Scientist: The surface this minibinder covers is a patch of strands and loops, with hydrophobic and aromatic side chains among acidic ones. It belongs to a Cyanovirin-N domain-containing protein from Cladorrhinum samala.

The target sequence is: MKFTLATITLGLAALPEFASAAGNFLASCKDIYWINPNFLVATCKKKDGTWMKTRQDMNLCIGLIGDWILYAEDEGHAFYDLPWGVGGAELEGAVITTYGDLDRSSMSKLDLNTMVENRDGYMWCMGHRSAPYSGK

The starting binder, a helical design of 75 residues, is: MKTLAERNVEMFESIAAELAKLESVEEVAPVLRKYFGGEAPQILANSEGRTLAEIRELMEKSLARYQERVRRERQ

Here is the predicted structure of the unmutated complex.
Amino acid sequence: MKFTLATITLGLAALPEFASAAGNFLASCKDIYWINPNFLVATCKKKDGTWMKTRQDMNLCIGLIGDWILYAEDEGHAFYDLPWGVGGAELEGAVITTYGDLDRSSMSKLDLNTMVENRDGYMWCMGHRSAPYSGK
Amino acid sequence: MKTLAERNVEMFESIAAELAKLESVEEVAPVLRKYFGGEAPQILANSEGRTLAEIRELMEKSLARYQERVRRERQ
């Protein structure tokens, strides 16, 4: 019996690549909040030690299954399609919760710390850089 | 080169076709792993307790949404 499974099939286009761990922004970002329908705001530490307030358009990084299941997806545009009259979305810490109905019996959670990274004061997700933000 | 919306139409069409062949909700997980890869565990957790019919409906709603985006792109 030969075991040759140590060979990793590189370049196989049919398999999704392992997503790199492009997260952990909570380690160096603070004052995190959400501006409906689609903006994540945080104050993130730059490499020079100063802090920058920054805002990310999460439509660039989050997709939607059905009416309420959020997941990480490049250019997913989830927040254009959420039925805001049904349940909306809420942020607690870095966990966004969505509801598919008014009685909140359909619920999903997405932990943004698994997908948002601070790079020199900018929040990055799915290859998209946030912008400096000076609003409230 | 296909747009992201066009690629998503193809993906959700394929998901819907595979789900249509299933007989039980327990068979859904391999289909989601095939199409969503590393995101499948989070999606499965958020769909826990749903029937096969409910999961089919979720995927059909997503397909319809991306079909509408493709129509808008072509105008």
């Amino acid at each position: 019996m030969k075991f040759t499974l140590a060979t990793i099939t590189l370049g196989l286009a049919a398999l999704p690549e392992f997503a790199s761990a492009a997260g952990n922004f909570l380690a160096s970002c603070k004052d995190i909040y959400w501006i409906n329908p689609n903006f994540l705001v945080a104050t993130c530490k730059k490499k020079d030690g100063t802090w920058m307030k920054t805002r990310q358009d999460m439509n660039l990084c989050i997709g939607l299954i059905g009416d309420w299941i959020l997941y990480a997806e490049d250019e997913g545009h989830a927040f254009y399609d959420l039925p805001w009259g049904v349940g909306g979305a809420e942020l607690e810490g870095a966990v966004i919760t969505t509801y598919g109905d008014l009685d909140r019996s359909s619920m999903s959670k997405l932990d943004l710390n698994t997908m948002v990274e601070n790079r020199d004061g900018y929040m990055w997700c799915m290859g998209h850089r946030s912008a400096p933000y000076s609003g409230k | 080169m296909k747009t992201l919306a066009e690629r998503n139409v193809e993906m959700f069409e394929s998901i819907a076709a595979e789900l249509a062949k299933l007989e039980s909700v327990e068979e859904v997980a391999p289909v989601l792993r095939k199409y969503f890869g590393g995101e499948a565990p989070q999606i499965l957790a958020n769909s826990e307790g749903r029937t096969l019919a409910e999961i089919r409906e979720l995927m059909e709603k997503s397909l319809a949404r991306y079909q509408e985006r493709v129509r808008r792109e072509r105008q």

Colleague: All the structures and effects we discuss are computed predictions about the interface, not measurements. Each mutant is built on the current lead and compared with it.

Scientist: What does L58V do? In the binder's fourth helix, Leu58 rests against target Gly66 and Trp68, with a backbone hydrogen bond to Gly66.

Colleague: It ranks lower, so the starting design stays. The mutant cannot be placed reliably on the target, which leaves no contacts to explain why.

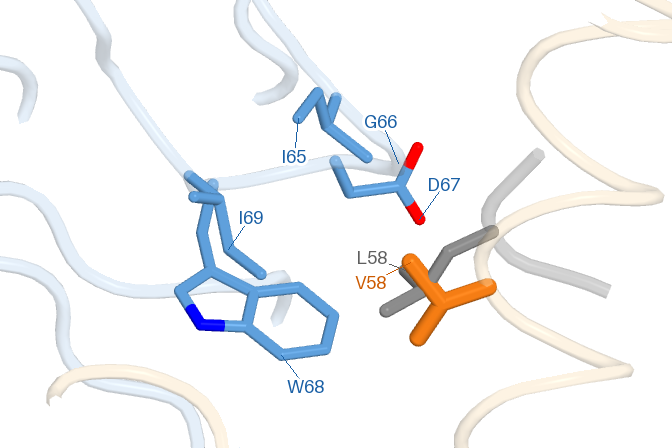
L58V is shown with the old side chain gray, the new one orange, and target residues Ile65 through Ile69 blue. Only one of the repeated predictions is pictured each time, with dashes for its possible hydrogen bonds; only those that persist from model to model count as bonds in the text.

Scientist: Take N8R+F36E+K61Q+R65Y. On the target, Asn8 hydrogen-bonds to Glu73, Phe36 covers Ile65 and Tyr71, and Lys61 pairs with Asp67. Binder Arg65 bridges to Asp81 and bonds to the backbone of Leu64 and Gly66.

Colleague: The combination is predicted to diminish binding, and no dependable binding mode emerges. Removing salt bridges and putting a charge against a hydrophobic patch could both hurt, but their effects cannot be separated.

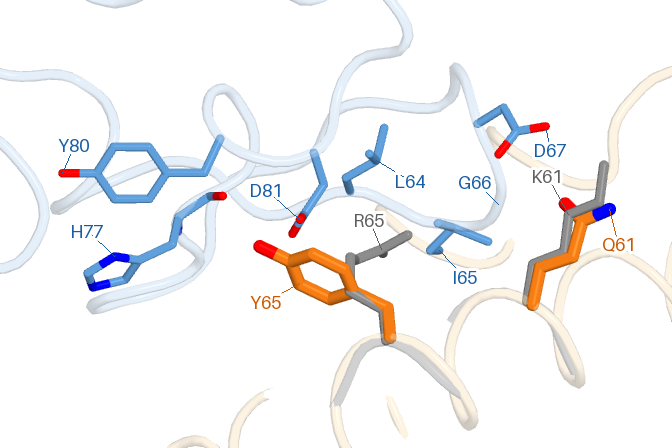
R65Y and K61Q are overlaid on the earlier pose, near target Leu64, Gly66, Asp67 and Asp81.

Scientist: And F12M+E39K+R65P+R69E? Binder Phe12 grazes target Ile65 and Tyr71, Glu39 lies against Tyr71 and Ala72, and both arginines pair with Asp81.

Colleague: This mutant ranks lower, and its placement is uncertain. Proline may disrupt the fourth helix, and Glu69 may repel target Asp81, though no single mutation is isolated.

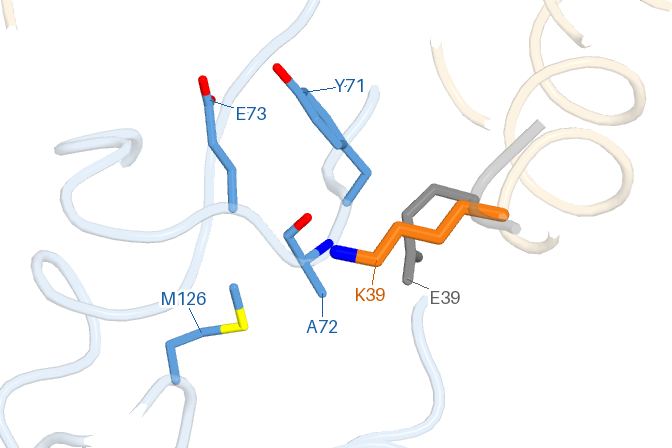
E39K is superimposed on the earlier pose beside target Tyr71, Ala72 and Glu73.

Scientist: What about L4K? Leu4, in the binder's first helix, leans on target Glu75.

Colleague: It is predicted to boost binding greatly and becomes the current lead. Lys4 still touches Glu75, and adds a salt bridge to target Glu73 and a hydrogen bond to the backbone of Asp74. A flexible, positively charged side chain probably suits this acidic loop better than leucine, which offers only packing.

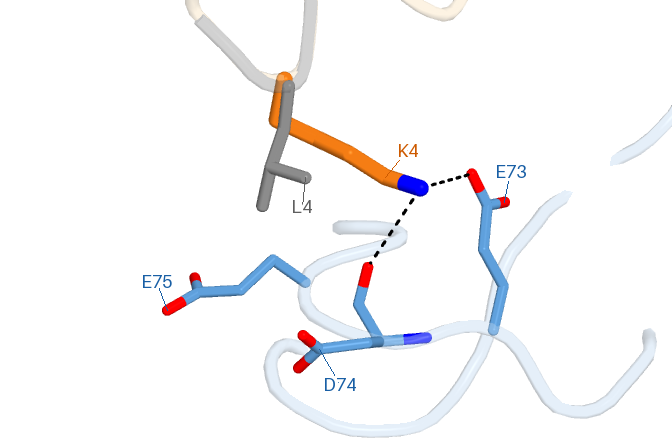
L4K appears with target Glu73, Asp74 and Glu75.

Scientist: How does Q42N fare? From the binder's third helix, Gln42 hydrogen-bonds to the target backbone at Leu70 and Lys109.

Colleague: The ranking is essentially unchanged, so Gln42 stays. The shorter amide keeps the Leu70 bond but loses Lys109. New contacts may compensate, as binder Glu39 bonds to the backbone of target Ala72 and binder Ile43 meets Ile69.

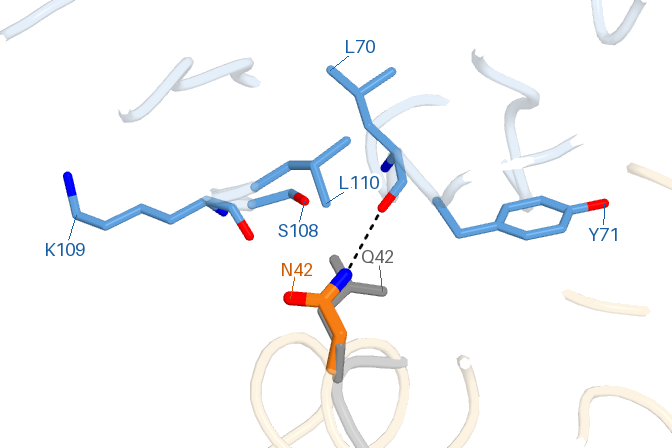
Q42N is drawn with target Leu70, Tyr71 and Lys109.

Scientist: Consider N8H+F12H+F36I+Q42T. Binder Asn8 bonds to target Glu73, Phe36 and, faintly, Phe12 touch Ile65 and Tyr71, and Gln42 reaches the strand backbone.

Colleague: It ranks far lower. The binder shifts, His8 loses the Glu73 bond, and Thr42 hardly reaches the target. Ile36 keeps its packing partners and His12 bonds to the backbone of target Gly66, but these apparently cannot offset the losses.

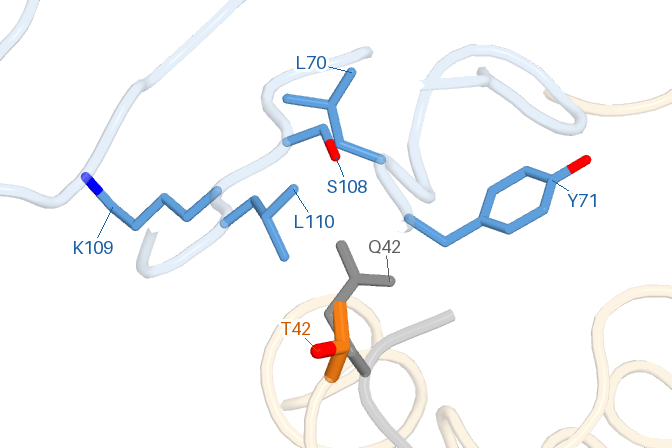
Q42T is shown near target Leu70, Lys109 and Leu110.

Scientist: What happens with R50I? Arg50, in a binder loop, lies against target Trp68 and hydrogen-bonds to Ser106.

Colleague: Predicted binding diminishes. Ile50 makes no lasting contact with the target, probably because it lacks both arginine's reach and its hydrogen-bonding tip.

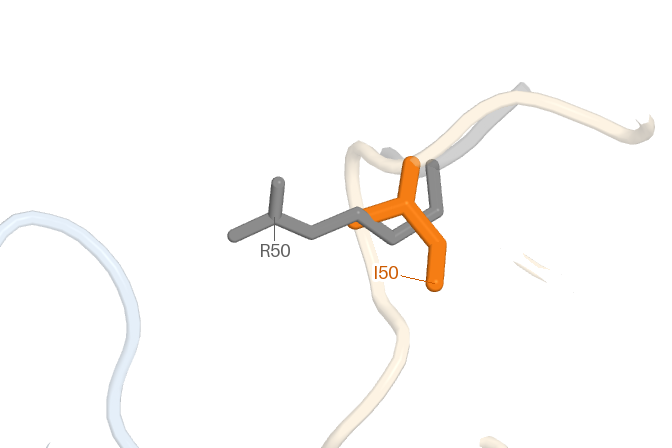
R50I is shown with the old binder laid onto the new pose and no target residue close enough to draw.

Scientist: And S62A? Ser62, in the binder's fourth helix, hydrogen-bonds to the backbone of target Gly66.

Colleague: That ranks much lower, with no trustworthy model of the complex. Alanine differs only in lacking the hydroxyl, which suggests that this bond helps seat the helix against the target loop.

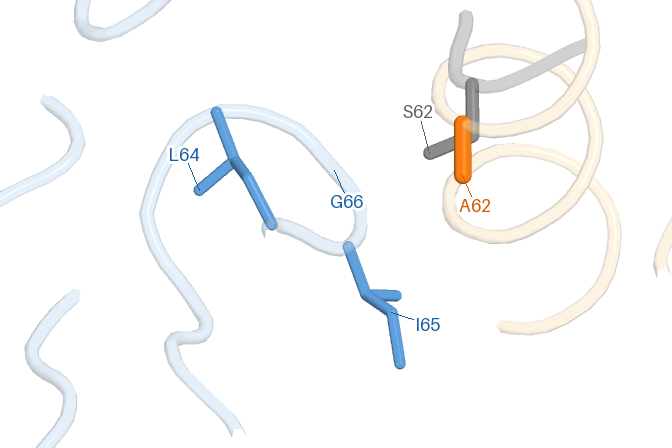
S62A appears beside target Leu64, Ile65 and Gly66.

Scientist: One turn along is R65A. Binder Arg65 bonds to the target backbone at Leu64 and Gly66 and forms a salt bridge with Asp81.

Colleague: The mutation is predicted to diminish binding sharply. Ala65 only brushes Asp81. Arginine can pair with an acid while also donating hydrogen bonds to backbone carbonyls, and the new contacts made by binder Lys61 and Arg69 seem a poor substitute.

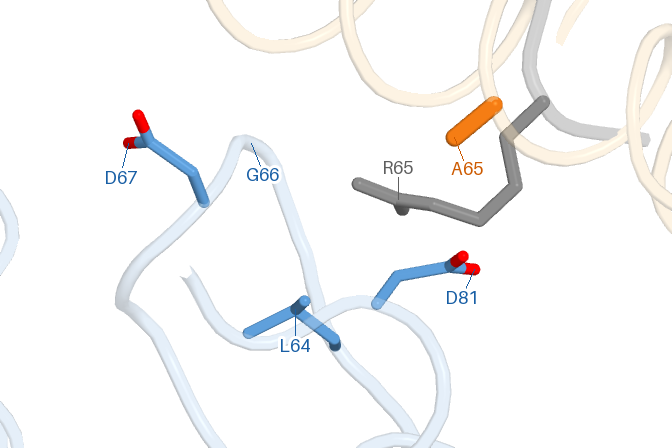
R65A is drawn with target Leu64, Gly66 and Asp81.

Scientist: What about K61P, where the binder's lysine forms a salt bridge with target Asp67?

Colleague: It ranks far lower than the current lead. Pro61 touches target Gly66 and Asp67 but has no charge to pair. Proline also lacks the backbone amide hydrogen that a helix uses, so strain may add to the cost.

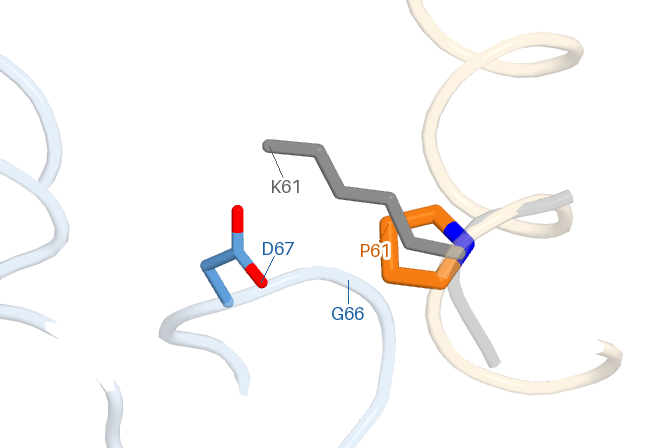
K61P is shown next to target Gly66 and Asp67.

Scientist: How about E39L+R50E+M59F+K61N? Binder Glu39 touches target Tyr71 and Ala72, Arg50 meets Trp68 and Ser106, Met59 rests on Ile65, and Lys61 pairs with Asp67.

Colleague: Together they are predicted to diminish binding substantially. Leu39, Glu50 and Phe59 each retain some packing, but the bond to target Ser106 and the bridge to Asp67 disappear. Losing positive charge beside an acidic surface is a plausible cause, though no one mutation can be blamed.

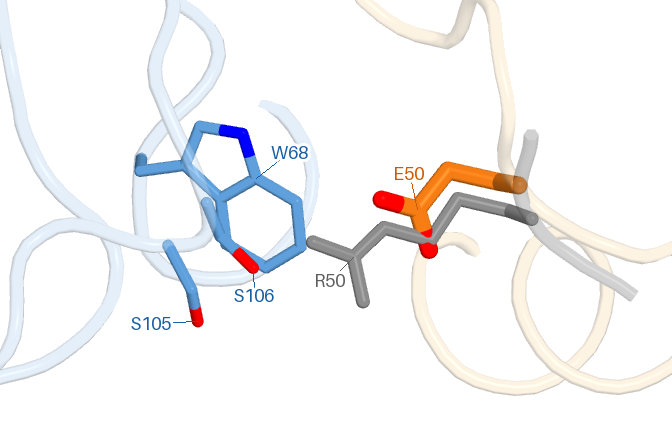
R50E appears with target Trp68, Ser105 and Ser106.

Scientist: What does N46L do? Asn46, in the binder's third helix, hydrogen-bonds to target Ser108 and the backbone of Lys109.

Colleague: This mutant ranks far lower and finds no convincing position on the target. Leucine is similar in size, so the amide's hydrogen bonds are probably what matters.

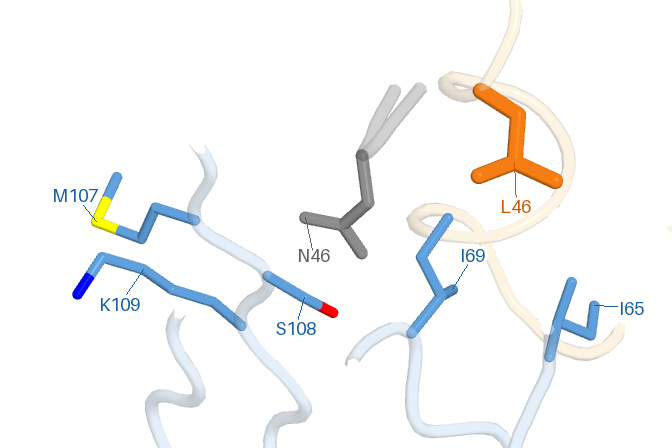
N46L is overlaid on the earlier pose near target Ile69, Ser108 and Lys109.

Scientist: Consider N8R+V25A+R50K+I55K. Binder Asn8 bonds to target Glu73, and Arg50 meets Trp68 and Ser106. Binder Val25 and Ile55 have no persistent partners on the target.

Colleague: It ranks higher, and all four mutations join L4K in the current lead. Arg8 forms a salt bridge with target Glu73 and a hydrogen bond to Tyr71. Lys50 stays against Trp68 and bonds to the backbone of Ser105. The added charge pair is an appealing explanation, but its contribution is not isolated.

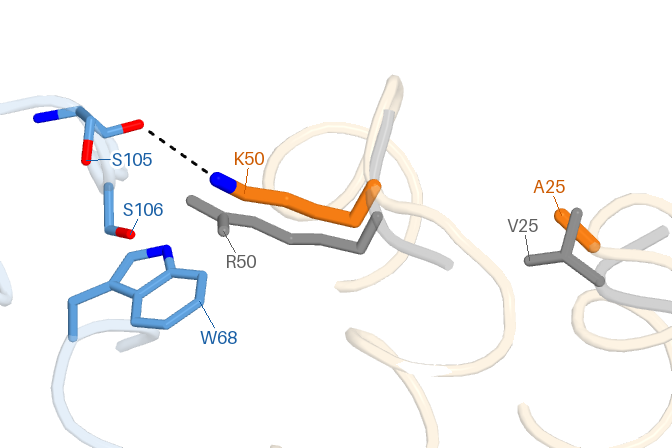
R50K and V25A are shown with target Trp68, Ser105 and Ser106.

Scientist: And S24K? Ser24 sits in a binder loop without regular contact with the target.

Colleague: Predicted binding holds about level, and the mutation is not kept. Lys24 does not engage the target either, suggesting that extra positive charge does little without a partner.

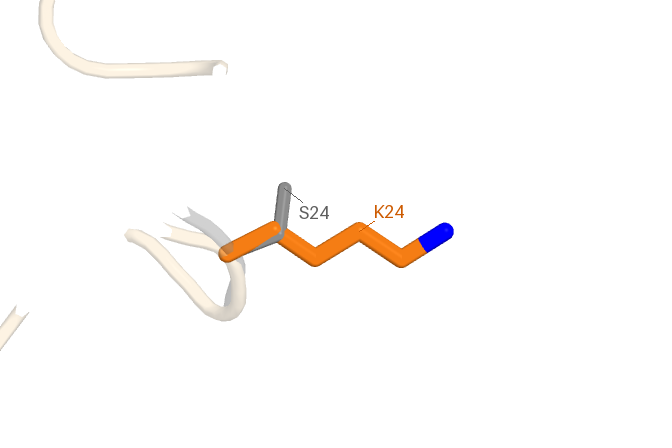
S24K is shown with no target residue near enough to draw.

Scientist: What about F36W+I43F+L58W+Y66K? Binder Phe36 and Ile43 share target Ile65 and Tyr71, with Ile43 also touching Ile69. Binder Leu58 meets Trp68, and Tyr66 bonds to Glu73.

Colleague: The set ranks much lower. The larger rings still find packing, and binder Lys66 pairs with target Glu73. However, Lys4 loses its own bridge to Glu73, Phe43 misses Tyr71, and Lys50 leaves Trp68. The added bulk may disturb the fit across the interface.

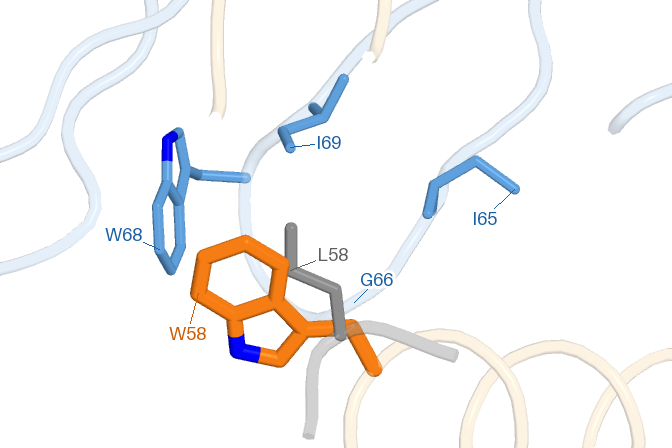
L58W is drawn with target Ile65, Gly66, Trp68 and Ile69.

Scientist: How does K50F fare? Binder Lys50 lies against target Trp68 and bonds to the backbone of Ser105.

Colleague: Binding is predicted to diminish greatly. Phe50 keeps the Trp68 contact but loses the hydrogen bond. Taken with R50I, this suggests that the position needs a long side chain with a polar, preferably positive, tip.

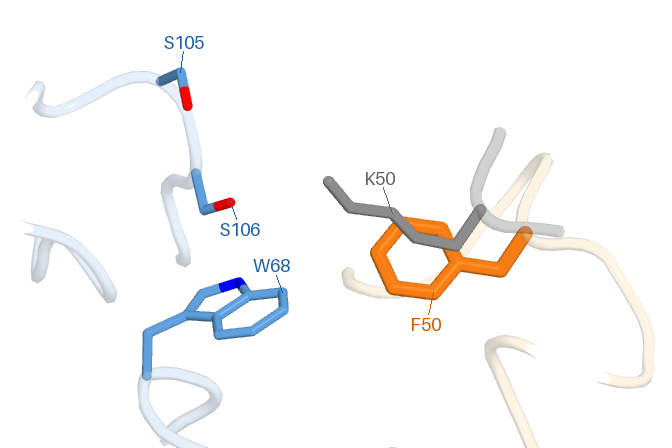
K50F appears beside target Trp68, Ser105 and Ser106.

Scientist: And I43F alone? Binder Ile43 nestles among target Ile65, Ile69 and Tyr71.

Colleague: It ranks far lower. Phe43 keeps both isoleucines as partners but loses Tyr71, as it does in the combined mutant. A flat ring seems to fit this spot less well than a compact, branched side chain.

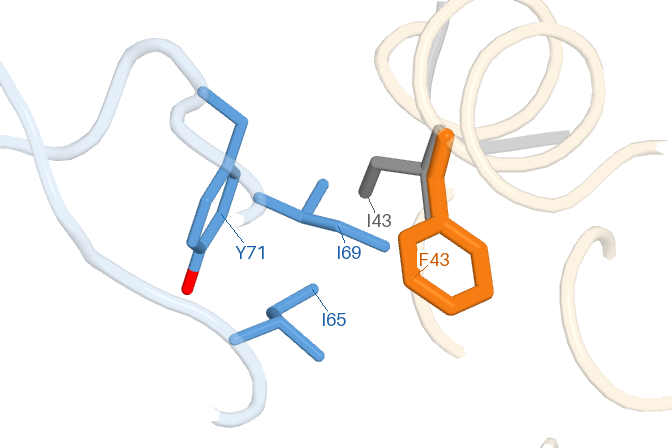
I43F is shown with target Ile65, Ile69 and Tyr71.

Scientist: What does L58V do in the current lead, where binder Leu58 touches target Trp68?

Colleague: Here it is predicted to boost binding, and it is kept. Val58 contacts target Ile65, Gly66 and Trp68. Binder Asn46 gains hydrogen bonds to Trp68 and Leu70, while Gln42 gives up its Leu70 bond. The same mutation ranks lower in the starting design, so the smaller side chain may allow a closer fit only with the intervening mutations in place.

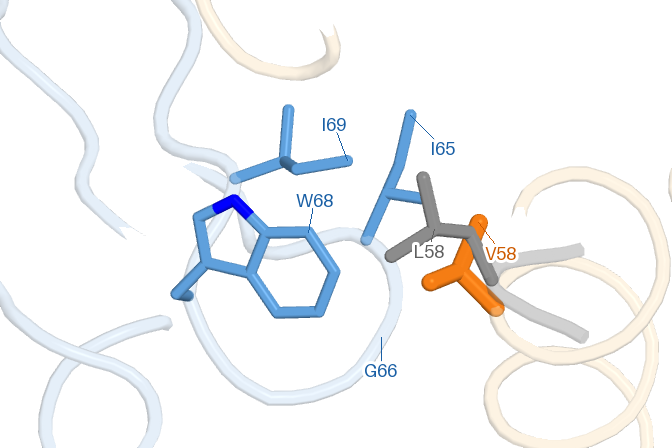
L58V is drawn with target Ile65, Gly66, Trp68 and Ile69.

Scientist: Which design is best overall?

Colleague: The one carrying L4K+N8R+V25A+R50K+I55K+L58V, which ranks far higher than the start and has a confidently predicted interface.

Its sequence is: MKTKAERRVEMFESIAAELAKLESAEEVAPVLRKYFGGEAPQILANSEGKTLAEKREVMEKSLARYQERVRRERQ

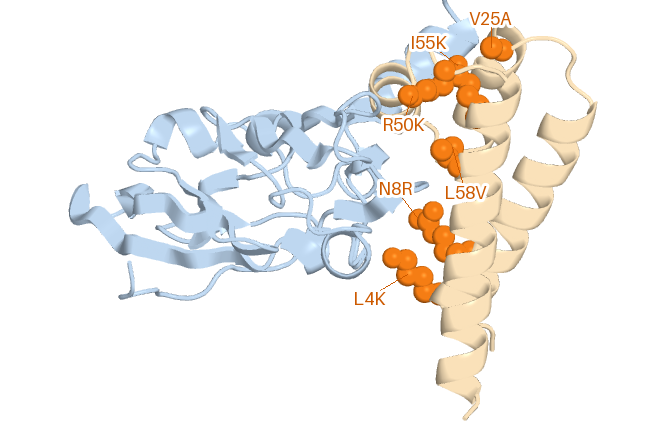
The whole final complex shows the target in pale blue and the binder in pale orange, with side chains that differ from the start as orange spheres.

Scientist: So what does this target want from a binder?

Colleague: The predictions favor a snug hydrophobic center, with binder Phe36, Ile43, Val58 and Met59 around target Ile65 and its neighbors, although valine's advantage depends on context. Beside that center, they favor hydrogen bonds from binder Ser62 to the backbone of target Gly66, and from Asn46 to target Ser108 and the nearby strand backbone. Binder position 42 accepts either glutamine or asparagine.

Around the rim, they favor long, positive side chains with definite partners: Lys4 and Arg8 for target Glu73, Lys61 for Asp67, and Arg65 and Arg69 for Asp81. The evidence is clearest for Lys4 and Arg65. Binder position 50 suits lysine or arginine, reaching along target Trp68 to Ser105 and Ser106. The predictions argue against an aromatic ring at binder position 43, nonpolar replacements at 46, 50, 62 or 65, and proline within the fourth helix.